User: The target is pentatricopeptide repeat-containing protein At1g62680, mitochondrial-like isoform X1, from Papaver somniferum.

Target sequence: MLIHLTMYWDHYQRKRLILHSKCLVKCLRQVLNLMHIHLSGLCTTGRVGLAIALKNKMGKWNCSPNVVSYSAIIDALCKGGLVEEALVLFSEMLRDSSVVPNVVVYNSLINGLCNSGRLCETKKLLDEMAKRRIYADQITYNSIIHGHCHQLQHIN

Starting minibinder: NEKERKIKKIKKIRKKAKVLSSLYKLLKVLLKNTKSESQKKKLKRKISQIRKMIQSLKEELAKLEQ

Structure prediction before any mutation:
């Protein structure tokens, strides 16, 4: 599945320089949409490594993830305990002018940091949210509560 | 032996207090970044509840360390 999608993407990218038809542009958009859907599917099935590999391949063609794809990968990394990798990807997202983080991305990071006991960094994210006028919602509250409840349960 | 059981119990209480103190601090920060008055009210109630839980754990710890 993934190999075939990247092969089709490479094929259509090479033809873009030769053909300026509306049909070619429409086909490239459809392949890009399938790549984003596949990214999300890889994340929900726990294959985050394959999702990152696809993201990096897309980057070689100057095609960055959309907000949903960034959010899915960051959330999967956080749930897998790979909080440092999630923060690196979040920094990449902040530098990507085509996307803007939303409360969903912050809630994933907050949950990951809370579960790791990284209070100072959690506070920094909440402060950054306020600076960007991204207000905390019920999910933000639930993420903080659930993360600490999980820690309490593991004490025995 | 009795000494080892007491040490384990003290360690559990300290870990619980640390987690609850973290939660207390973060909810106070969250309160500042919350726009909804109904959510603020809910947060204030939870903060008060957690403060009482922390106090209870500190009292239990003091009895065990006598």
């Amino acid at each position: 599945m993934l190999i075939h999608l990247t092969m089709y993407w490479d094929h259509y990218q090479r033809k873009r320089l030769i053909l300026h038809s509306k049909c070619l542009v429409k086909c490239l958009r459809q392949v890009l949409n399938l790549m984003h859907i596949h990214l999300s599917g890889l994340c929900t099935t726990g294959r985050v490594g394959l999702a990152i590999a696809l993201k990096n391949k897309m980057g070689k063609w100057n095609c960055s993830p959309n907000v949903v794809s960034y959010s899915a990968i960051i959330d999967a990394l956080c749930k897998g305990g790979l909080v440092e990798e999630a923060l690196v990807l979040f920094s990449e997202m902040l530098r990507d002018s085509s996307v803007v983080p939303n409360v969903v991305v912050y809630n994933s990071l907050i949950n990951g940091l809370c579960n790791s006991g990284r209070l100072c960094e959690t506070k920094k994210l909440l402060d950054e949210m306020a600076k960007r006028r991204i207000y905390a919602d019920q999910i933000t509250y639930n993420s903080i509560i659930h993360g600490h409840c999980h820690q309490l349960q593991h004490i025995n | 032996n009795e000494k080892e059981r007491k040490i384990k119990k003290i360690k559990k209480i300290r870990k619980k207090a640390k987690v609850l103190s973290s939660l207390y601090k973060l909810l106070k920060v969250l309160l500042k970044n919350t726009k909804s008055e109904s959510q603020k009210k809910k947060l204030k109630r939870k903060i008060s509840q957690i403060r009482k839980m922390i106090q209870s754990l500190k009292e239990e710890l003091a009895k065990l360390e006598q």

Expert: All structures and outcomes here are computed predictions about the interface, not measurements.

User: Does the binder mutant with L30F and N33L retain less affinity than the starting design?

Expert: Yes, far less is predicted. In the binder's first helix, Leu30 rests against target Ala136, Thr140 and Tyr141, while Asn33 touches target Ala130 and shares a backbone hydrogen bond with Ala136. The mutant cannot be placed reliably. A bulky ring or the loss of a polar side chain could be responsible. The starting design remains the running best.

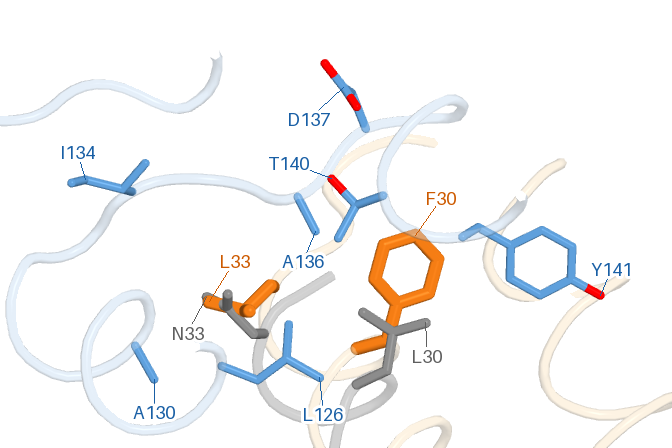
L30F and N33L near target Ala130, Ala136, Thr140 and Tyr141, with old side chains gray, new ones orange and target residues blue. In every panel, a dashed line is a polar contact in that particular model; the discussion ignores those that don't recur across predictions.

User: Would V19A with L20K make a stronger or weaker candidate?

Expert: Weaker, the prediction suggests. Binder Val19 nestles against target His148, Gln151 and Leu152, whereas alanine only grazes that area. Lys20 trades leucine's contact with Leu152 for a hydrogen bond to His148, and binder Ser22 loses its own bond to that histidine. Thinner nonpolar packing is a plausible cause.

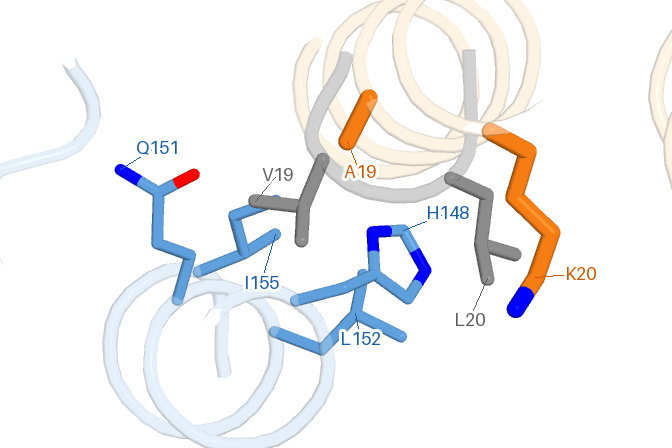
V19A and L20K beside target His148, Gln151, Leu152 and Ile155.

User: Rate K15V with L43F: helps, hurts or neutral?

Expert: It hurts predicted binding. Binder position 15 still touches target Ile155, and position 43, in the second helix, still touches target Tyr141. With the same partners before and after, the contacts don't explain the loss.

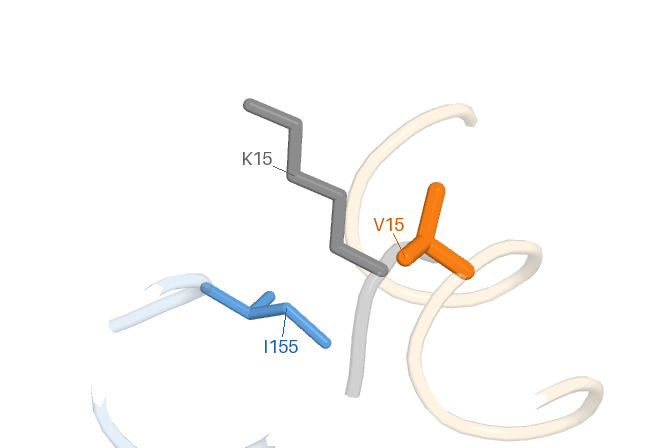
K15V beside target Ile155.

User: Would you keep or drop K16M with V19W?

Expert: Drop it; predicted binding suffers badly. Binder Lys16 lies along target Leu152 and Ile155, next to Val19's patch, but the mutant has no dependable bound arrangement. Tryptophan may be too large for valine's place, though the methionine could contribute.

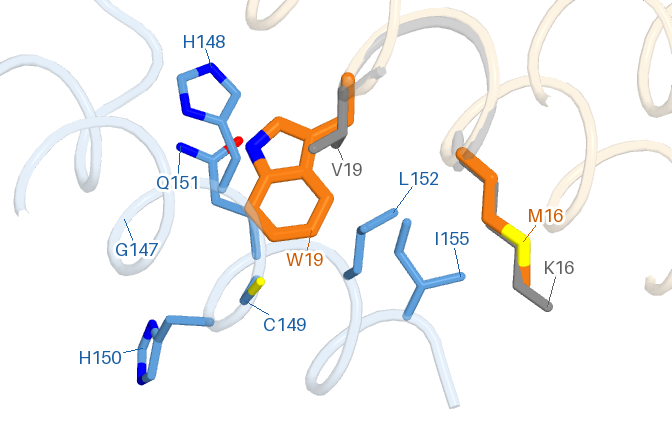
K16M and V19W laid onto the earlier pose, near target His148, Gln151, Leu152 and Ile155.

User: What's the likely effect of L20E with V29I?

Expert: Likely no real change in binding, so the running best stands. Binder Ile29 keeps valine's contacts with target Lys123 and Leu126. Glu20 leaves target Leu152 and hydrogen-bonds to His148, while binder Ser22 loses that bond and Val19 its contact with the histidine. Position 20 apparently can accept a charge, and the serine's bond seems replaceable.

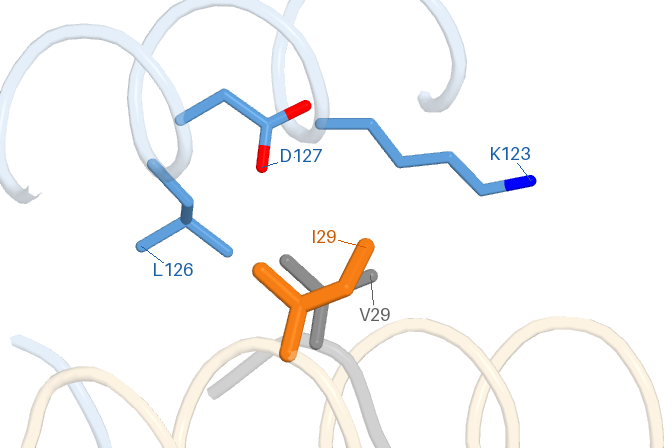
V29I beside target Lys123, Leu126 and Asp127.

User: Is L26H with K46P favorable for binding?

Expert: No, it is predicted to be unfavorable. Binder Leu26 sits among target Leu119, Thr122, Lys123 and Ile144. Histidine stays there and adds hydrogen bonds to the backbone of Leu119 and Lys123, but Pro46 gives up lysine's contact with target Ile145, and binder Leu27 loses Tyr141 and Ile145. A polar ring may suit this greasy patch poorly, and proline may disturb the second helix.

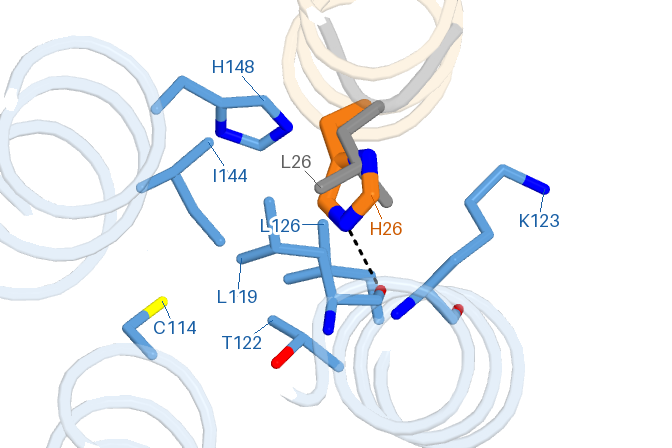
L26H among target Leu119, Thr122, Lys123, Leu126, Ile144 and His148.

User: Does L26V with K46M retain less affinity than the running best?

Expert: Yes, it is predicted to retain less. Binder Val26 touches target Lys123, Leu126 and Ile144 but no longer reaches Leu119 or Thr122. Met46 keeps lysine's contact with target Ile145, while binder Leu23 loses its own. The shorter valine may fill its site less well.

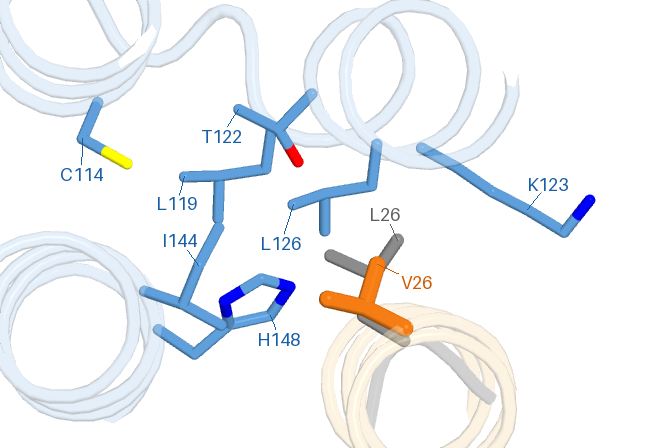
L26V near target Leu119, Thr122, Lys123, Leu126 and Ile144.

User: Is L23H with K25R a stronger or weaker candidate?

Expert: Much weaker, by the prediction. Binder Leu23 lies against target Ile145 and His148. Histidine leaves Ile145, touches Leu119 and hydrogen-bonds to His148 and Gln151. Position 25 makes no lasting contact as lysine or arginine, so suspicion falls on position 23, where polar bonds seem a poor substitute for leucine's packing.

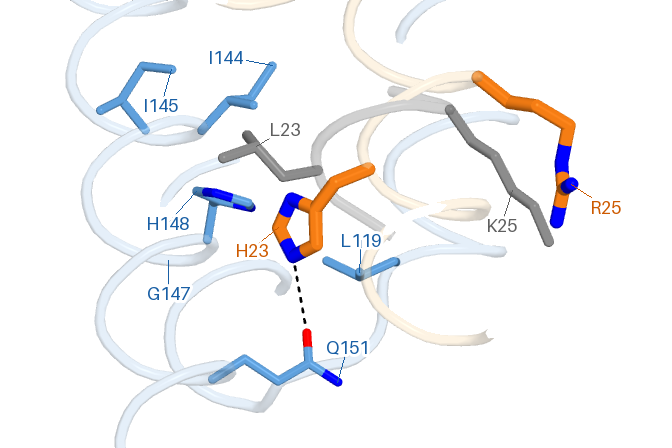
L23H and K25R with target Leu119, Ile145, His148 and Gln151.

User: Does L23Y with L27G help, hurt or do neither?

Expert: It hurts predicted binding severely, and no convincing complex emerges. Both binder leucines cover target Ile145, with Leu27 also reaching Tyr141. Tyrosine may crowd the site, while glycine removes a side chain and tends to loosen helices.

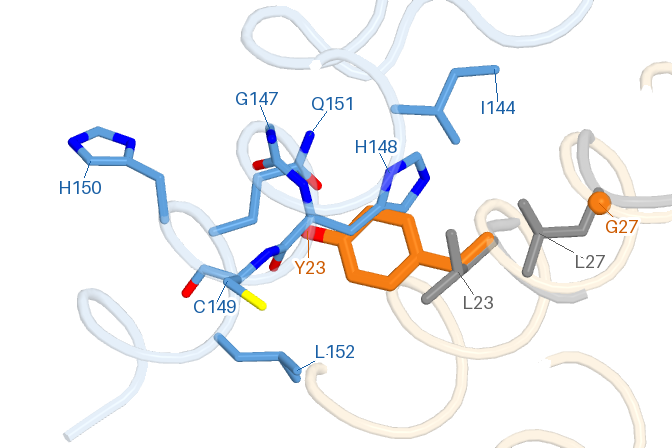
L23Y and L27G laid onto the earlier pose, near target Ile144, His148 and Leu152.

User: Keep or drop V19N with S22H?

Expert: Drop it; expected binding falls sharply. Binder Asn19 retains only Leu152 of valine's target partners. His22 touches target Leu119 instead of bonding to His148, and binder Leu23's backbone bond to His148 goes too. Together, the changes seem to loosen the fit around that histidine.

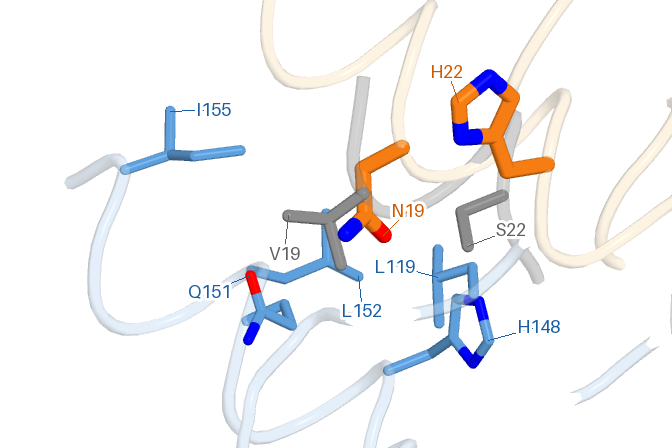
V19N and S22H near target Leu119, His148, Gln151 and Leu152.

User: What should I expect from K15L with V29L?

Expert: Likely a loss in binding. Binder Leu15 touches target Ile155 as lysine does. Leu29 keeps target Leu126 but loses Lys123, which both valine and isoleucine reach. Branching near the backbone may fit better there, though the change at 15 could also matter.

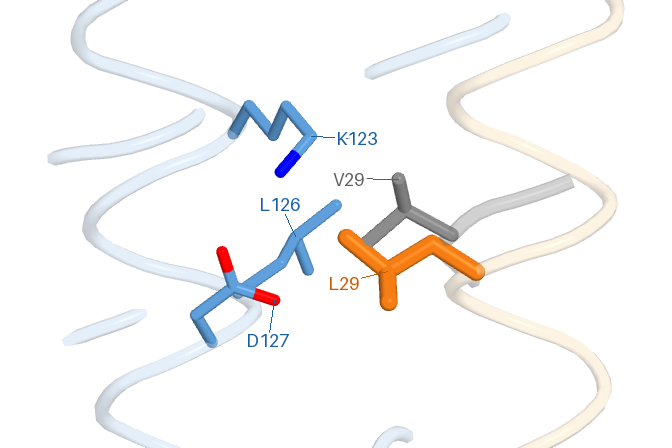
V29L beside target Lys123, Leu126 and Asp127.

User: Would K15Y with L23Y be favorable?

Expert: No, strongly unfavorable in the prediction. Binder Tyr15 leaves target Ile155 and just brushes Gln151. Tyr23 hydrogen-bonds to the backbone of target Ile144 and touches Leu119, but abandons Ile145 and His148. As with histidine, a ring here seems to displace useful packing.

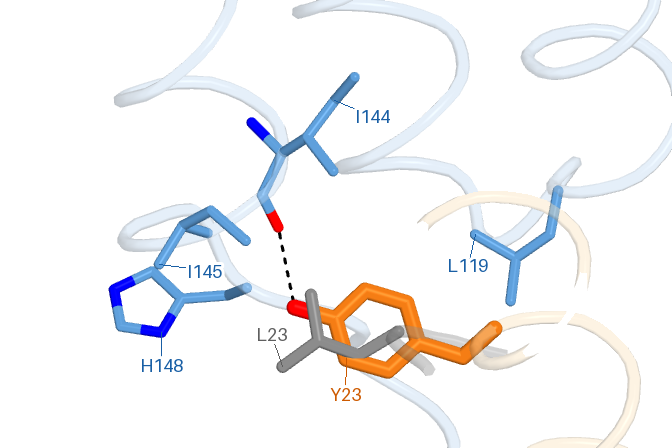
L23Y among target Leu119, Ile144, Ile145 and His148.

User: Does K12I with K42G retain less affinity than the running best?

Expert: No, predicted affinity is about the same, and the running best stays. Binder Ile12 keeps target Asn156 but loses Ile155, and Gly42 gives up lysine's contact with target Tyr141. Neither lysine appears essential.

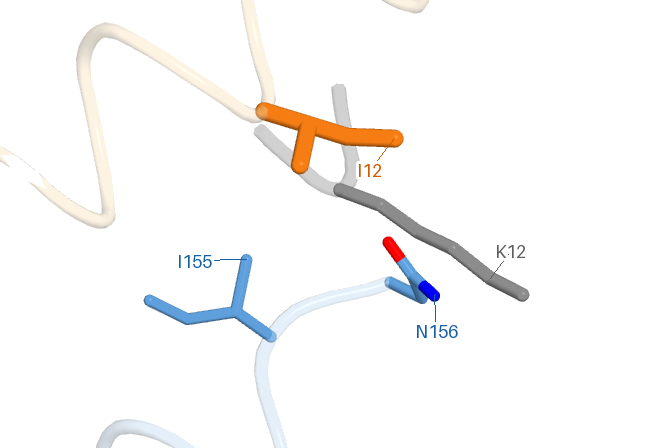
K12I beside target Ile155 and Asn156.

User: Stronger or weaker with L27I and L43K?

Expert: Far weaker, as modelled. Both binder leucines touch target Tyr141, one from each helix. Ile27 keeps only Ile145, Lys43 makes no stable contact, and the binder shifts, bringing its Leu26 onto Tyr141 and Ile145. Nonpolar cover of that tyrosine may help hold the binder in place.

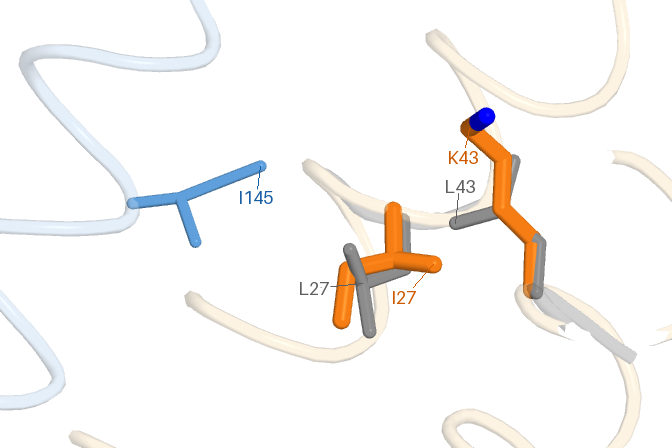
L27I and L43K with target Ile145, the old binder laid onto the new pose.

User: How do you rate L23V with L27E?

Expert: It hurts, according to the prediction. Binder Val23 keeps target His148 but loses Ile145, while Glu27 keeps Ile145 but loses Tyr141. The binder again moves. A shorter side chain and a charge probably make a poor cover for this hydrophobic surface.

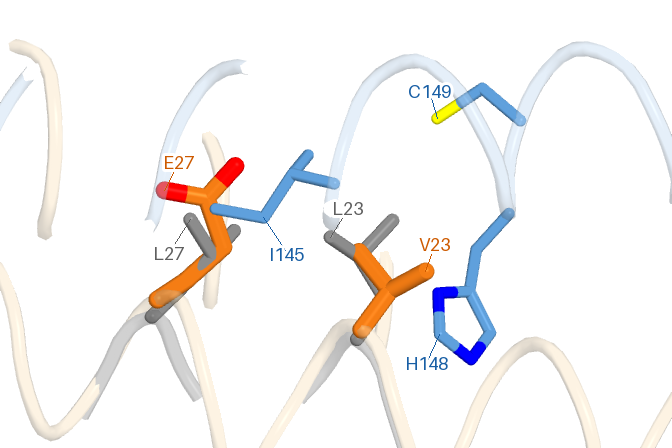
L23V and L27E near target Ile145, His148 and Cys149, the old binder laid onto the new pose.

User: Would you keep L26Y with Q39E?

Expert: I'd drop it; predicted binding suffers. Binder Tyr26 keeps target Ile144 but exchanges Leu119, Thr122 and Lys123 for Leu126, Tyr141 and His148 as the binder repositions. Glu39 loses glutamine's faint contact with target Gln138. The large ring may be forcing the move.

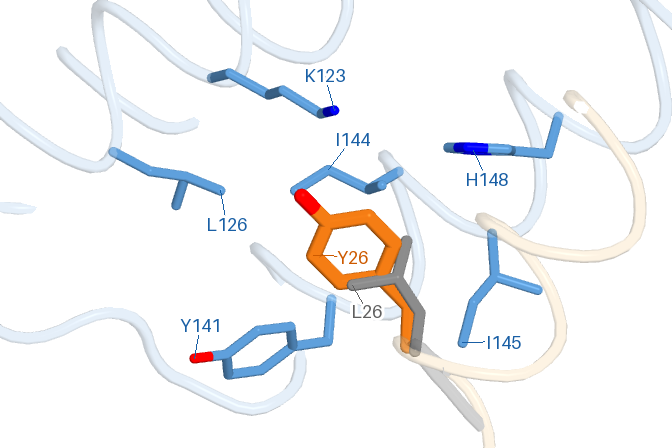
L26Y near target Leu126, Tyr141, Ile144 and His148, the old binder laid onto the new pose.

User: What's the likely effect of K8R with K46Y?

Expert: Likely a gain in binding, making this the new running best, with both changes carried forward. Binder Tyr46 keeps lysine's contact with target Ile145 and adds Tyr141. Binder Gln39 also hydrogen-bonds to Tyr141, and Leu30 gains target Leu126, although Leu27 loses Tyr141 and Leu23 its backbone bond to His148. Position 8 has no steady contact either way, so the ring's broader coverage is a plausible explanation, though it isn't tested alone.

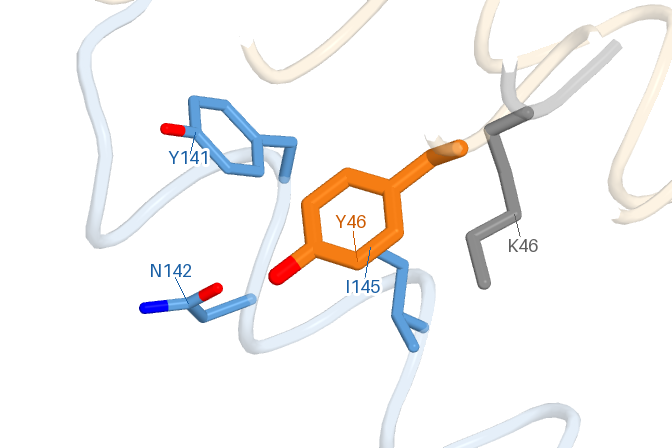
K46Y beside target Tyr141, Asn142 and Ile145.

User: Is adding L26I and N33D favorable?

Expert: No, it is predicted to be very unfavorable. In the running best, binder Leu26 touches target Lys123, Leu126 and Ile144; isoleucine keeps only Ile144. Binder Asn33 touches target Ala130 and hydrogen-bonds to the backbone of Ile134 and Ala136, whereas aspartate merely skims Tyr135. Aspartate lacks asparagine's side-chain hydrogen-bond donor, which may cost the grip on this loop.

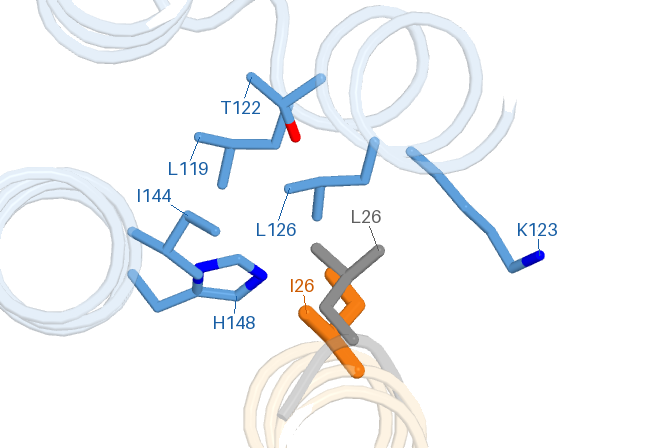
L26I among target Lys123, Leu126 and Ile144.

User: Does L30I with K42Q retain less affinity than the running best?

Expert: No, it is predicted to hold more, and it becomes the running best. Binder Ile30 keeps target Leu126 and Tyr141 and swaps Thr140 for the more hydrophobic Ile144. Where Lys42 only grazes target Gln138 and Tyr141, Gln42 rests on Tyr141 and hydrogen-bonds to it. Binder Gln39 loses its bonds to both residues but gains contact with Asp137. Either change could supply the gain.

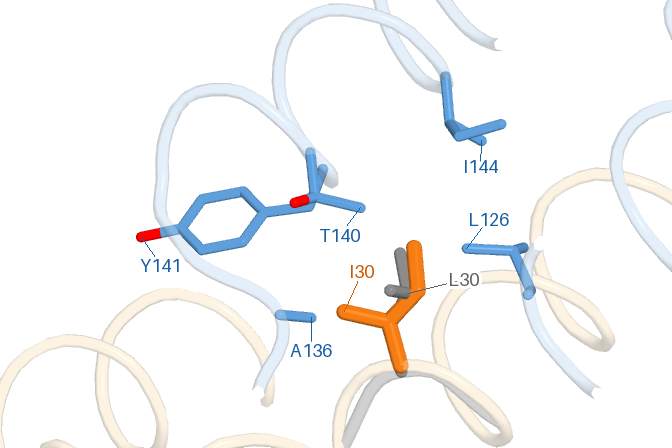
L30I among target Leu126, Thr140, Tyr141 and Ile144.

User: Which design is best overall?

Expert: The one carrying K8R, L30I, K42Q and K46Y. It is predicted to bind far better than the start, with a confidently modelled interface.

Final sequence: NEKERKIRKIKKIRKKAKVLSSLYKLLKVILKNTKSESQKKQLKRYISQIRKMIQSLKEELAKLEQ

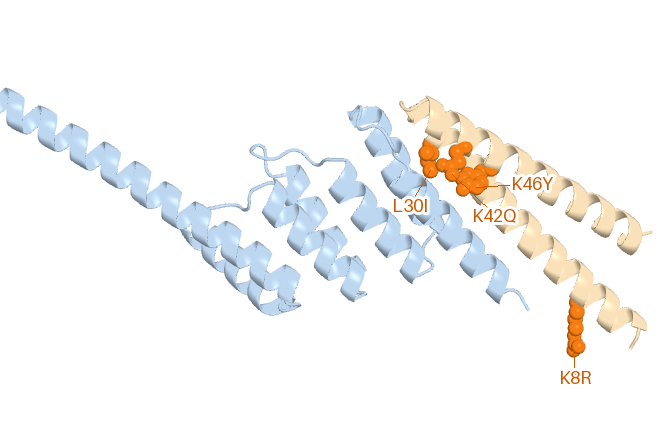
The whole final complex, target pale blue and binder pale orange, with side chains that differ from the start as orange spheres.

User: What does this target want from a binder?

Expert: The predictions favor medium-sized nonpolar side chains along the binder's first helix: Val19 against target His148, Gln151 and Leu152, and Leu23, Leu26, Leu27 and Ile30 over the surface formed by target Leu126, Tyr141, Ile144, Ile145 and His148. Binder Asn33 supplies hydrogen bonds to the neighboring target loop. From the second helix, they favor surrounding target Tyr141 with nonpolar Leu43, aromatic Tyr46 and the neutral amides of Gln39 and Gln42.

Binder positions 12 and 20 look more tolerant, and 29 accepts valine or isoleucine. Because changes come in pairs, individual preferences remain inferences. Still, the predictions argue against rings at binder positions 19, 23, 26 and 30, shrinking 19, 23, 26 or 27, charges at 27, 33 or 43, proline at 46, and trading nonpolar packing at 23 or 26 for extra hydrogen bonds.